The site on this ArsR/SmtB family transcription factor from Actinomycetes mixes acidic and basic side chains with small hydrophobic patches across helices and loops. A nanobody binding here must replace the water around charged groups with suitable partners while fitting an uneven surface. All structures and outcomes are computed: a model's assessment of the predicted interface, rather than an experiment, decides each verdict.

Target sequence: MVRRISIDERAELLPEPPVAELTLTTVLAALADPVRLTLLRVIADAGDGPIDCGDCAAAAPDITRSESTISHHYKVLRDAGITRTHKQGRHRIIEIRRGDVEARFPGLLDAVLAAPGPGA

Starting nanobody: QVQLQESGGGLVQAGGSLRLSCAASGSVSSIYAVDWDRQAPGKQRELVATIYKYTGPSYADSVKGRFTISRDNAKNTVYLQMNSLKPEDTAVYYCNARAWVSPDDTADYWGQGTQVTVSS

Predicted complex (target, then binder):
């Protein structure tokens, strides 16, 4: 079980697009990867976070990639506007921007995460 | 809103089996996890098993290999199959649904509990 954690008021929000700038093609491209789908499913099963990025990666089944590869995947999700990341000391805290994704693309995230296939 | 109804408790001899049911109604599509907890007299409530929406189930060490949590999506029902029961499994068993109440908020919903008594 991945534990939800509190975000300190001093935590640094990493750069992310405002909701009005989310585009369908960028969001779909971010979702088209089995590692990123696995990470998102772990976050969703924790109620969309907030959770520690290290704990998320550790809980993800069958992820054997390096730390730099995982960091890249989190950046892709953040740059697409699907997730939000705070930096809190040496920890990075991630959550799904479900309200924002739903506002722009109703039903998309649920359909993708529930779909059978690789990364399921 | 989510409503839960547990059933399947009772009296059983040590070594026996029971199957608990947790039937969910209401906003069932918003549930992302279902827990079975138990509480014996004079003890703290403890987590027994969890079934998640997207990833595999998890179990407390004390029940691993003896208990199995499963879900029937057509009936919106979560089951706890309890095999090789021991007197120390005697408790009131509660199901708890963890759900989104809005895209950015979550809540817990609890059943009333069902008594399991294991005689020696």
């Amino acid at each position: 079980m991945v534990r939800r954690i509190s975000i300190d008021e001093r935590a640094e929000l990493l750069p992310e697009p405002p909701v009005a700038e989310l585009t369908l093609t960028t969001v779909l491209a971010a979702l088209a990867d089995p590692v990123r789908l696995t990470l998102l499913r772990v976050i969703a099963d924790a109620g969309d976070g907030p959770i520690d990025c290290g704990d998320c990666a550790a809980a993800a089944p069958d992820i054997t990639r390096s730390e730099s590869t995982i960091s890249h995947h989190y950046k892709v999700l953040r740059d697409a506007g699907i997730t939000r990341t705070h930096k809190q000391g040496r920890h990075r805290i991630i959550e799904i921007r479900r309200g924002d994704v739903e506002a722009r693309f109703p039903g998309l995230l649920d359909a993708v995460l529930a779909a059978p296939g690789p990364g399921a | 809103q989510v409503q839960l109804q547990e059933s399947g408790g009772g009296l059983v001899q040590a070594g026996g089996s029971l199957r608990l049911s947790c039937a969910a109604s209401g906003s069932v599509s918003s549930i992302y996890a279902v827990d079975w907890d138990r509480q014996a007299p004079g003890k703290q409530r403890e987590l027994v098993a969890t079934i998640y929406k997207y990833t595999g189930p998890s179990y407390a060490d004390s029940v691993k290999g003896r208990f199995t949590i499963s879900r029937d999506n057509a009936k919106n029902t979560v089951y706890l199959q309890m095999n090789s029961l021991k007197p120390e499994d005697t408790a009131v068993y509660y199901c708890n649904a963890r759900a989104w109440v809005s895209p950015d908020d979550t809540a817990d919903y609890w059943g009333q509990g069902t008594q399991v008594t294991v005689s020696s």

Numbering is sequential along each chain, not by an antibody scheme. Residues belong to the nanobody unless marked as the target's. The starting design is the first running best, and each candidate modifies, and is compared with, the current one.

## Candidate 1

The changes are p.Tyr32Ser, p.Thr50Ser, p.Lys53Arg and p.Asp104Asn. Tyr32 in CDR1 rests against target Asp45, Ala46 and Gly47, and the Lys53 backbone hydrogen-bonds to target Asp45. Thr50 grazes target Met1, and Asp104 target Arg98 and Gly99. Predicted affinity decreases sharply. No reliable pose emerges; losing the ring at 32 is one possible cause.

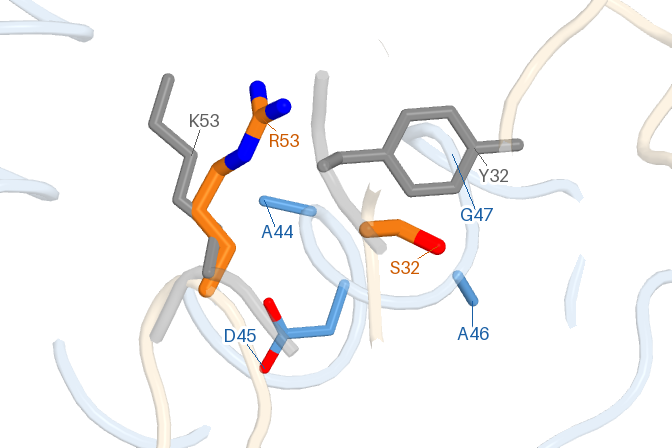
p.Tyr32Ser and p.Lys53Arg near target Ala44 to Gly47, with old side chains gray, new ones orange and target residues blue. In every panel, a dashed line is a polar contact in that particular model; the text follows the consensus of the predictions, so the two can differ.

## Candidate 2

This candidate combines p.Tyr32Asn, p.Tyr54Val, p.Thr55Trp and p.Asp104Leu. In CDR2, Tyr54 lies against target Arg41, Ala44, Asp45, Leu113 and Ala114, while Thr55 touches target Arg41 and Val42 and hydrogen-bonds to target Asp45. The set is predicted to be severely damaging. The model cannot place it confidently, perhaps because two rings and the threonine hydroxyl disappear together.

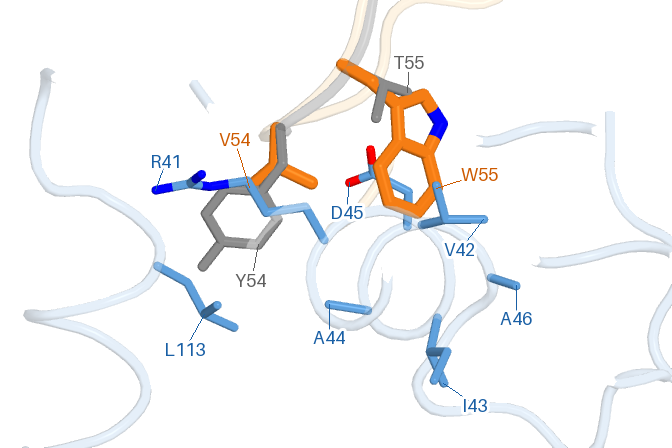
p.Thr55Trp and p.Tyr54Val, overlaid on the earlier pose, near target Arg41 to Ala46 and Leu113.

## Candidate 3

Here p.Lys53Glu reverses a charge beside target Asp45, and p.Asp104Tyr enlarges a peripheral CDR3 residue. The candidate ranks far worse. Its pose is unresolved, though repulsion between Glu53 and that aspartate is plausible.

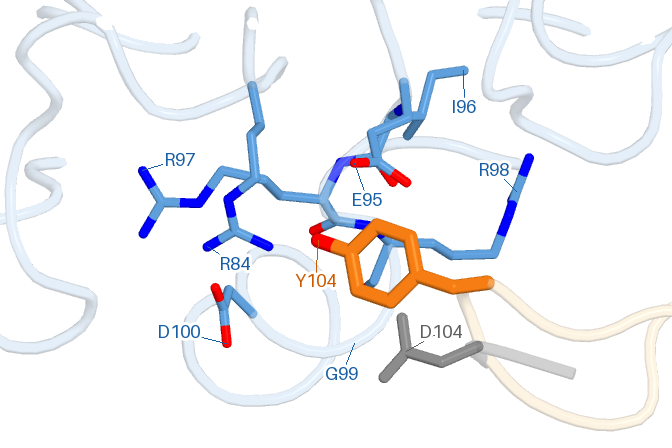
p.Asp104Tyr, overlaid on the earlier pose, near target Glu95 to Asp100.

## Candidate 4

The changes are p.Pro57Thr and p.Trp100Ser. Pro57 has no lasting target contact; Trp100 in CDR3 packs against target Ala44, Asp48 and Arg98 and hydrogen-bonds to that aspartate. The pair is predicted to be advantageous and becomes the running best. Thr57 stays off the target and Ser100 only brushes target Gly47, but Thr106 now meets target Arg4, while Asp104 approaches the like-charged target Glu95. Removing the indole may let CDR3 settle differently, although neither change is isolated.

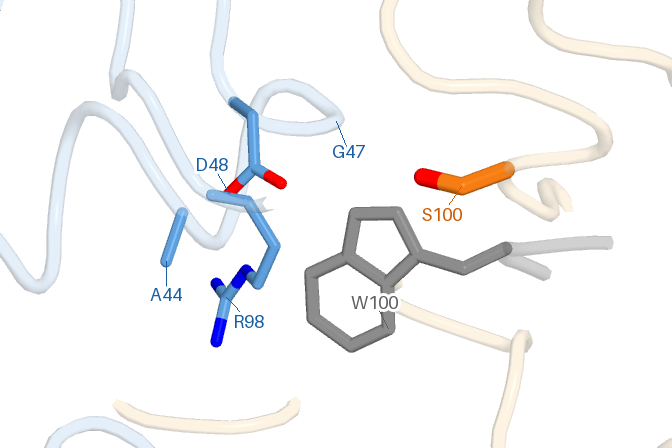
p.Trp100Ser near target Ala44, Gly47, Asp48 and Arg98.

## Candidate 5

Both p.Tyr52Leu and p.Tyr54Arg remove CDR2 rings that contact target Asp45. By the model, this candidate is much less likely to bind. No dependable pose remains. Arginine may be ill suited to a niche bordered by target Arg41 and Leu113.

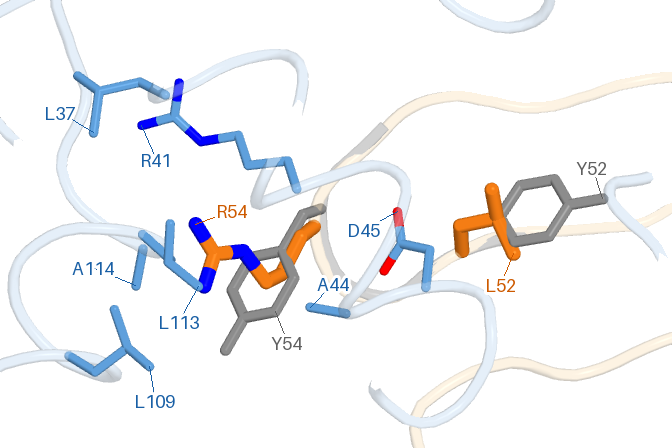
p.Tyr54Arg and p.Tyr52Leu, overlaid on the earlier pose, near target Arg41, Asp45 and Leu113.

## Candidate 6

p.Tyr32Phe removes the hydroxyl from the ring on target Asp45 to Gly47, and p.Ser58Glu lengthens a residue with no stable contact. Predicted affinity increases, and both are carried forward. Phe32 keeps the same packing, while Glu58 hydrogen-bonds to the backbone of target Met1. The longer reach of glutamate may explain the gain.

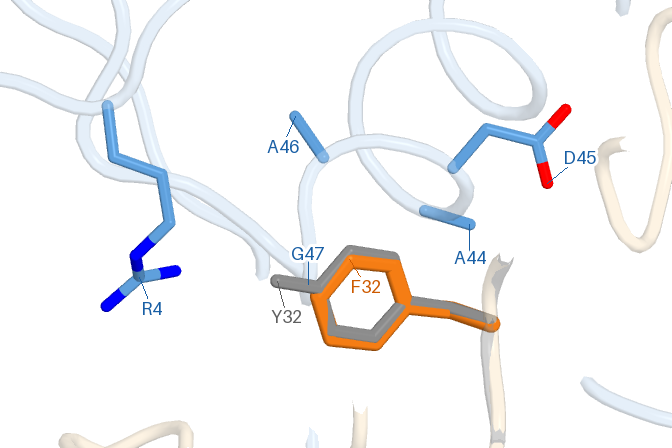
p.Tyr32Phe near target Arg4 and Ala44 to Gly47.

## Candidate 7

p.Val101Ser and p.Pro103Ser replace CDR3 residues that make no persistent contact in the running best. They are expected to reduce affinity. Neither serine engages the target, so contacts do not explain the decline.

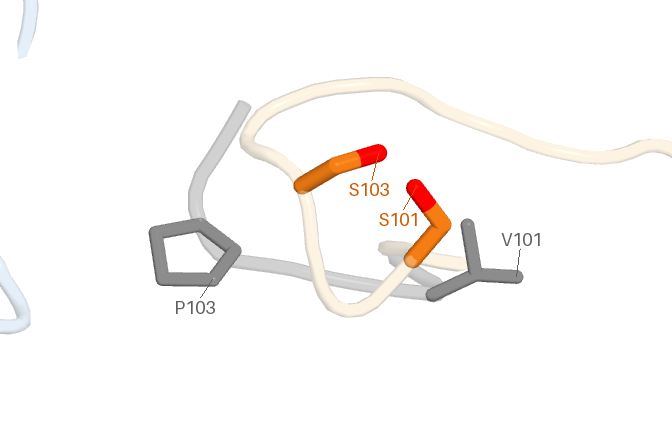
p.Pro103Ser and p.Val101Ser, with the old binder overlaid on the new pose and no target residue close enough to draw.

## Candidate 8

The changes are p.Phe32Tyr, p.Tyr52Trp, p.Arg98Pro and p.Asp104Glu. Both original rings touch target Asp45, the nanobody's Arg98 leans on target Met1, and Asp104 sits near target Glu95. The result ranks far worse, with no credible pose. Proline could distort the base of CDR3, or tryptophan could crowd position 52.

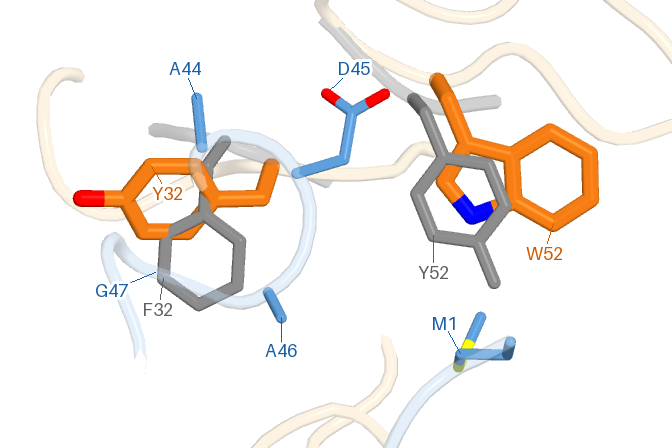
p.Phe32Tyr and p.Tyr52Trp near target Met1 and Ala44 to Gly47.

## Candidate 9

p.Pro103Ser alters a residue clear of the target, and p.Asp105Gly one that skims target Arg4. The pair is predicted to be tolerated, leaving the running best in place. Neither new residue makes steady contact, suggesting that these side chains contribute little here.

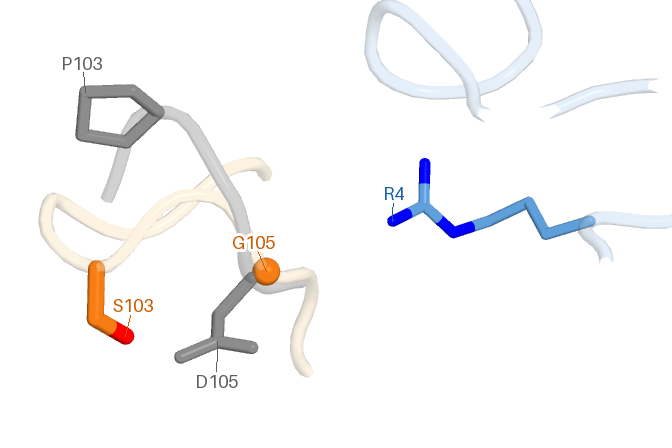
p.Asp105Gly and p.Pro103Ser with target Arg4.

## Candidate 10

p.Phe32Leu and p.Tyr52Phe alter two rings bordering target Asp45. A large decrease in predicted affinity follows. Both new residues touch target Met1 and Asp45, but position 32 loses target Ala46 and Gly47, and the Glu58 hydrogen bond disappears. Leucine may cover this flat stretch less well than a ring, and the Tyr52 hydroxyl may also matter.

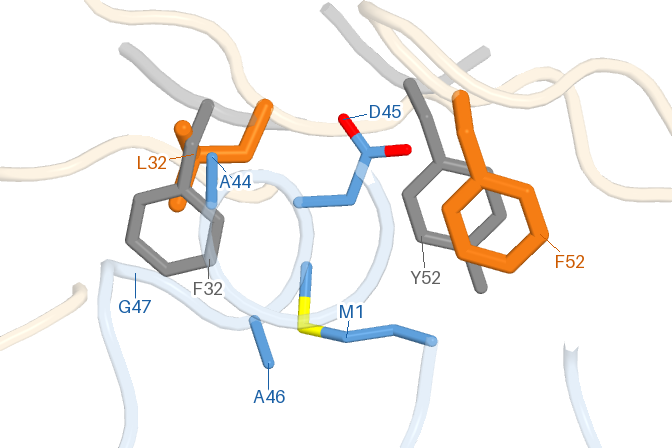
p.Phe32Leu and p.Tyr52Phe near target Met1 and Ala44 to Gly47.

## Candidate 11

p.Thr55Leu replaces a hydrogen-bond partner of target Asp45, and p.Thr106Leu a residue resting on target Arg4. The pair is expected to reduce affinity greatly. Both leucines keep the packing, but position 55 retains only its backbone hydrogen bond, and the nanobody's Arg98 leaves target Met1. Depriving the carboxylate of a hydroxyl partner is a likely cost.

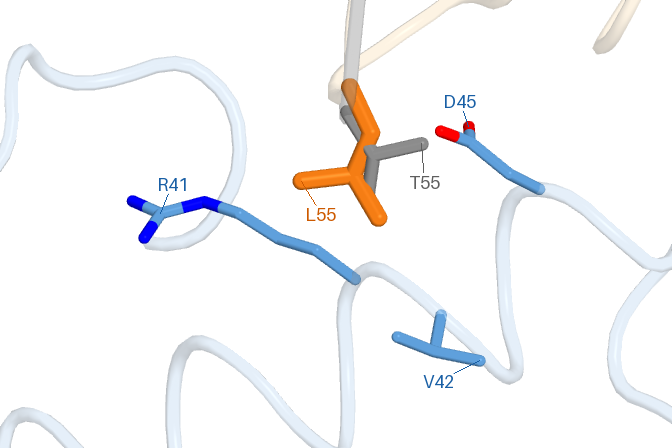
p.Thr55Leu near target Arg41, Val42 and Asp45.

## Candidate 12

p.Phe32Tyr restores the hydroxyl near target Asp45 to Gly47, while p.Asp35Lys changes a residue at the fringe of target Met1. Predicted affinity is essentially unchanged, and neither is kept. Lys35, Ala33 and Tyr52 now pack against target Met1, and the nanobody's Arg98 hydrogen-bonds to the target Val2 backbone. Losing the Glu58 hydrogen bond and the contact with target Ala46 may offset these gains.

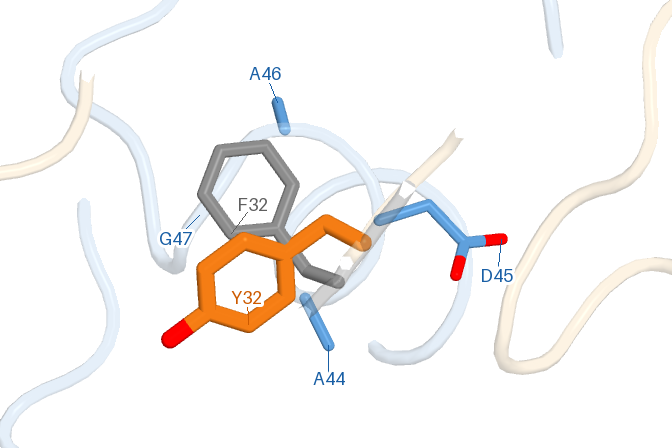
p.Phe32Tyr near target Ala44 to Gly47.

## Candidate 13

This candidate carries p.Phe32Tyr, p.Ser100Gly, p.Val101Ser and p.Pro103Ser. Phe32 covers target Asp45 to Gly47, Ser100 grazes target Gly47, and the other two lack steady contacts. The set is expected to enhance affinity and becomes the running best. Tyr32 preserves the packing, and the new CDR3 residues touch only lightly. However, the unchanged Ser102 now hydrogen-bonds to target Asp48 through both backbone and side chain, and Asp104 leaves target Glu95. Since the same two serines rank worse in candidate 7, context matters: glycine may give the loop the freedom to seat Ser102.

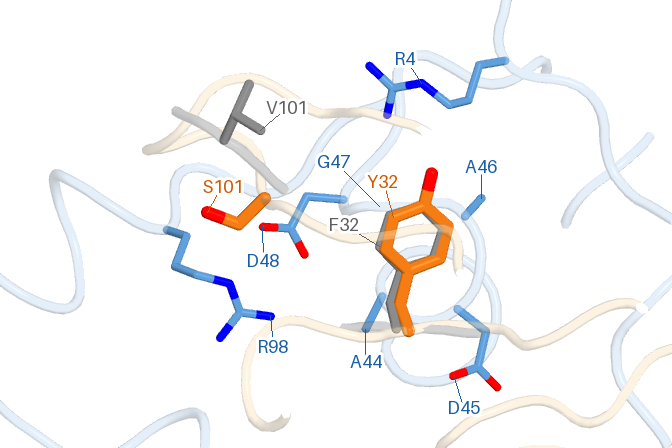
p.Phe32Tyr and p.Val101Ser near target Asp45 to Asp48 and Arg98.

## Candidate 14

p.Tyr54Leu and p.Thr55Asp alter the CDR2 pair on the target helix bearing Arg41 and Asp45; p.Ser101Arg and p.Ser103Asn alter light contacts near target Arg98. The combination is predicted to be highly damaging, and its placement is uncertain. Asp55 would probably confront target Asp45 with a like charge.

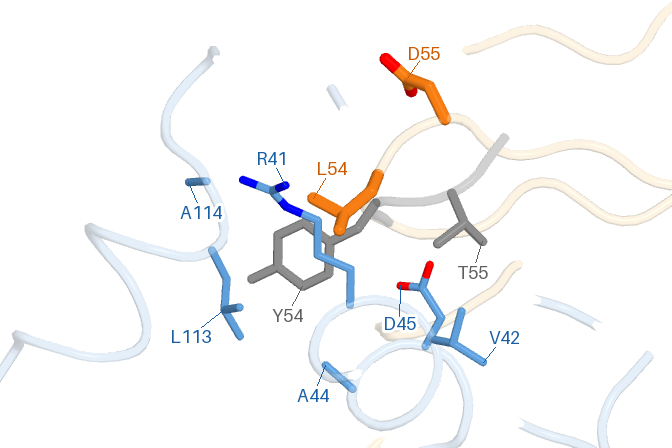
p.Tyr54Leu and p.Thr55Asp, overlaid on the earlier pose, near target Arg41, Asp45 and Leu113.

## Candidate 15

p.Tyr52His shrinks a ring on target Asp45, and p.Gly100Lys adds a side chain beside target Gly47. The model finds binding much less likely. His52 retains its contact and Lys100 forms a salt bridge with target Asp48, but Ser102 loses its hold on that residue. The salt bridge seems a poor exchange, though His52 may share responsibility.

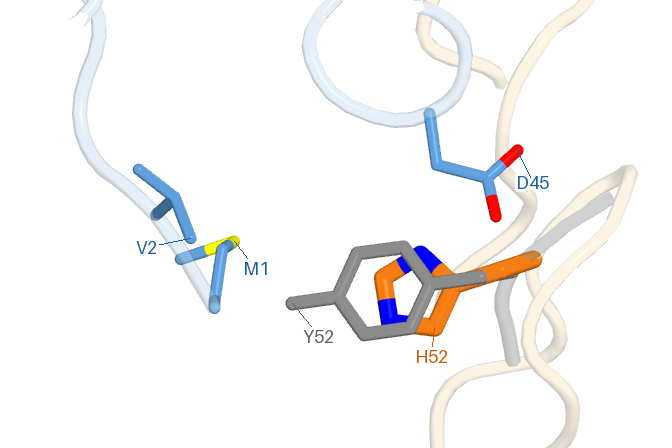
p.Tyr52His near target Met1, Val2 and Asp45.

## Candidate 16

The changes are p.Ser30Arg, p.Tyr32Phe, p.Glu58Asp and p.Ser102Gly. Ser30 has no steady contact, Tyr32 covers target Asp45 to Gly47, and Glu58 reaches target Met1. Ser102 hydrogen-bonds to target Asp48 and to the backbone of target Ile96 and Arg98. Predicted affinity decreases. Phe32 packs as before, but Asp58 and Gly102 lose their contacts, and Arg30 approaches the like-charged target Arg98. Any of these three could contribute.

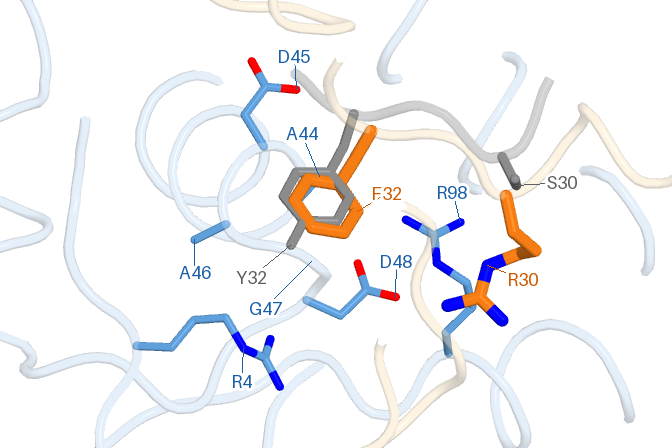
p.Tyr32Phe and p.Ser30Arg near target Asp45 to Asp48 and Arg98.

## Candidate 17

p.Tyr32Thr and p.Tyr52Phe modify the tyrosines flanking target Asp45. The candidate ranks far worse and yields no trustworthy pose. As in candidate 10, loss of the ring at 32 cannot be separated from loss of the hydroxyl at 52.

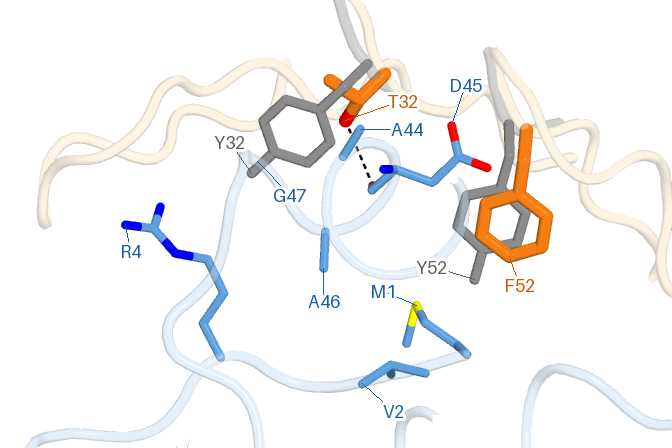
p.Tyr32Thr and p.Tyr52Phe near target Met1 and Ala44 to Gly47.

## Candidate 18

p.Tyr52Gly removes a ring from target Asp45, while p.Gly100Tyr adds one near target Gly47. Together they are predicted to be severely damaging. Gly52 scarcely reaches the target. Tyr100 hydrogen-bonds to target Asp48, Arg98 and the Ala44 backbone, yet Ser102 again loses target Asp48, suggesting that bulk at 100 displaces it.

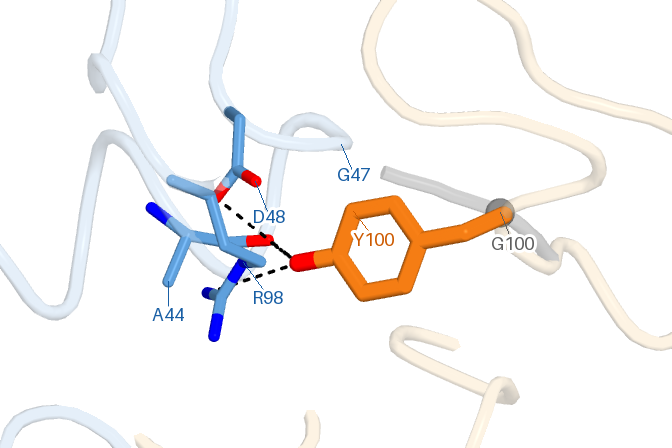
p.Gly100Tyr near target Ala44, Gly47, Asp48 and Arg98.

## Candidate 19

p.Tyr32Leu and p.Tyr52His replace tyrosines on target Asp45; p.Ser101Val and p.Ser103Tyr enlarge residues skimming target Arg98. Predicted affinity falls steeply. Without a convincing pose, weakened packing around target Asp45 is only a tentative explanation.

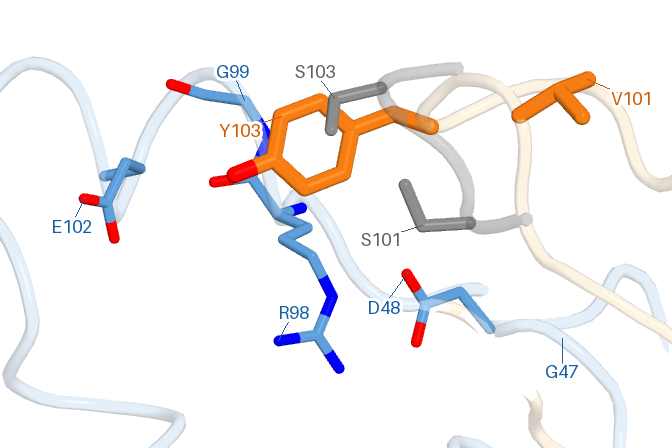
p.Ser103Tyr and p.Ser101Val, overlaid on the earlier pose, near target Asp48, Arg98 and Gly99.

## Final design and site preferences

Candidate 13 is the overall best, ranking far better than the start with a confidently predicted interface. Its net changes are p.Pro57Thr, p.Ser58Glu, p.Trp100Gly, p.Val101Ser and p.Pro103Ser.

Final nanobody: QVQLQESGGGLVQAGGSLRLSCAASGSVSSIYAVDWDRQAPGKQRELVATIYKYTGTEYADSVKGRFTISRDNAKNTVYLQMNSLKPEDTAVYYCNARAGSSSDDTADYWGQGTQVTVSS

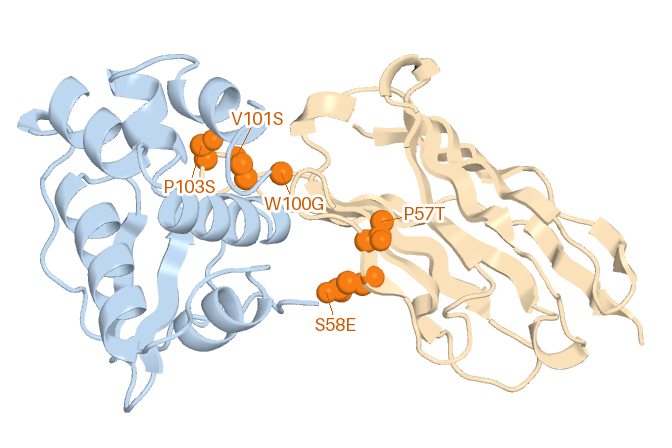
The final complex, with the target pale blue, the binder pale orange and side chains differing from the start as orange spheres.

The predictions favor surrounding target Asp45 with tyrosine or phenylalanine at 32, tyrosine at 52 and 54, the backbone of residues 53 to 55, and the Thr55 hydroxyl. Tyr54 also covers target Leu113 and Ala114. At the edges, they favor a glutamate at 58 long enough to reach target Met1, with the nanobody's Arg98 also on that methionine and Thr106 on target Arg4. In CDR3, they favor a small residue at 100 and a serine at 102 that can hydrogen-bond to target Asp48.

Because changes always come in groups, these individual preferences remain inferences. The predictions argue against nonaromatic residues at 32, replacing Tyr52, Tyr54 or Thr55, placing acids beside target Asp45, and adding bulk at 100, even when it makes new contacts.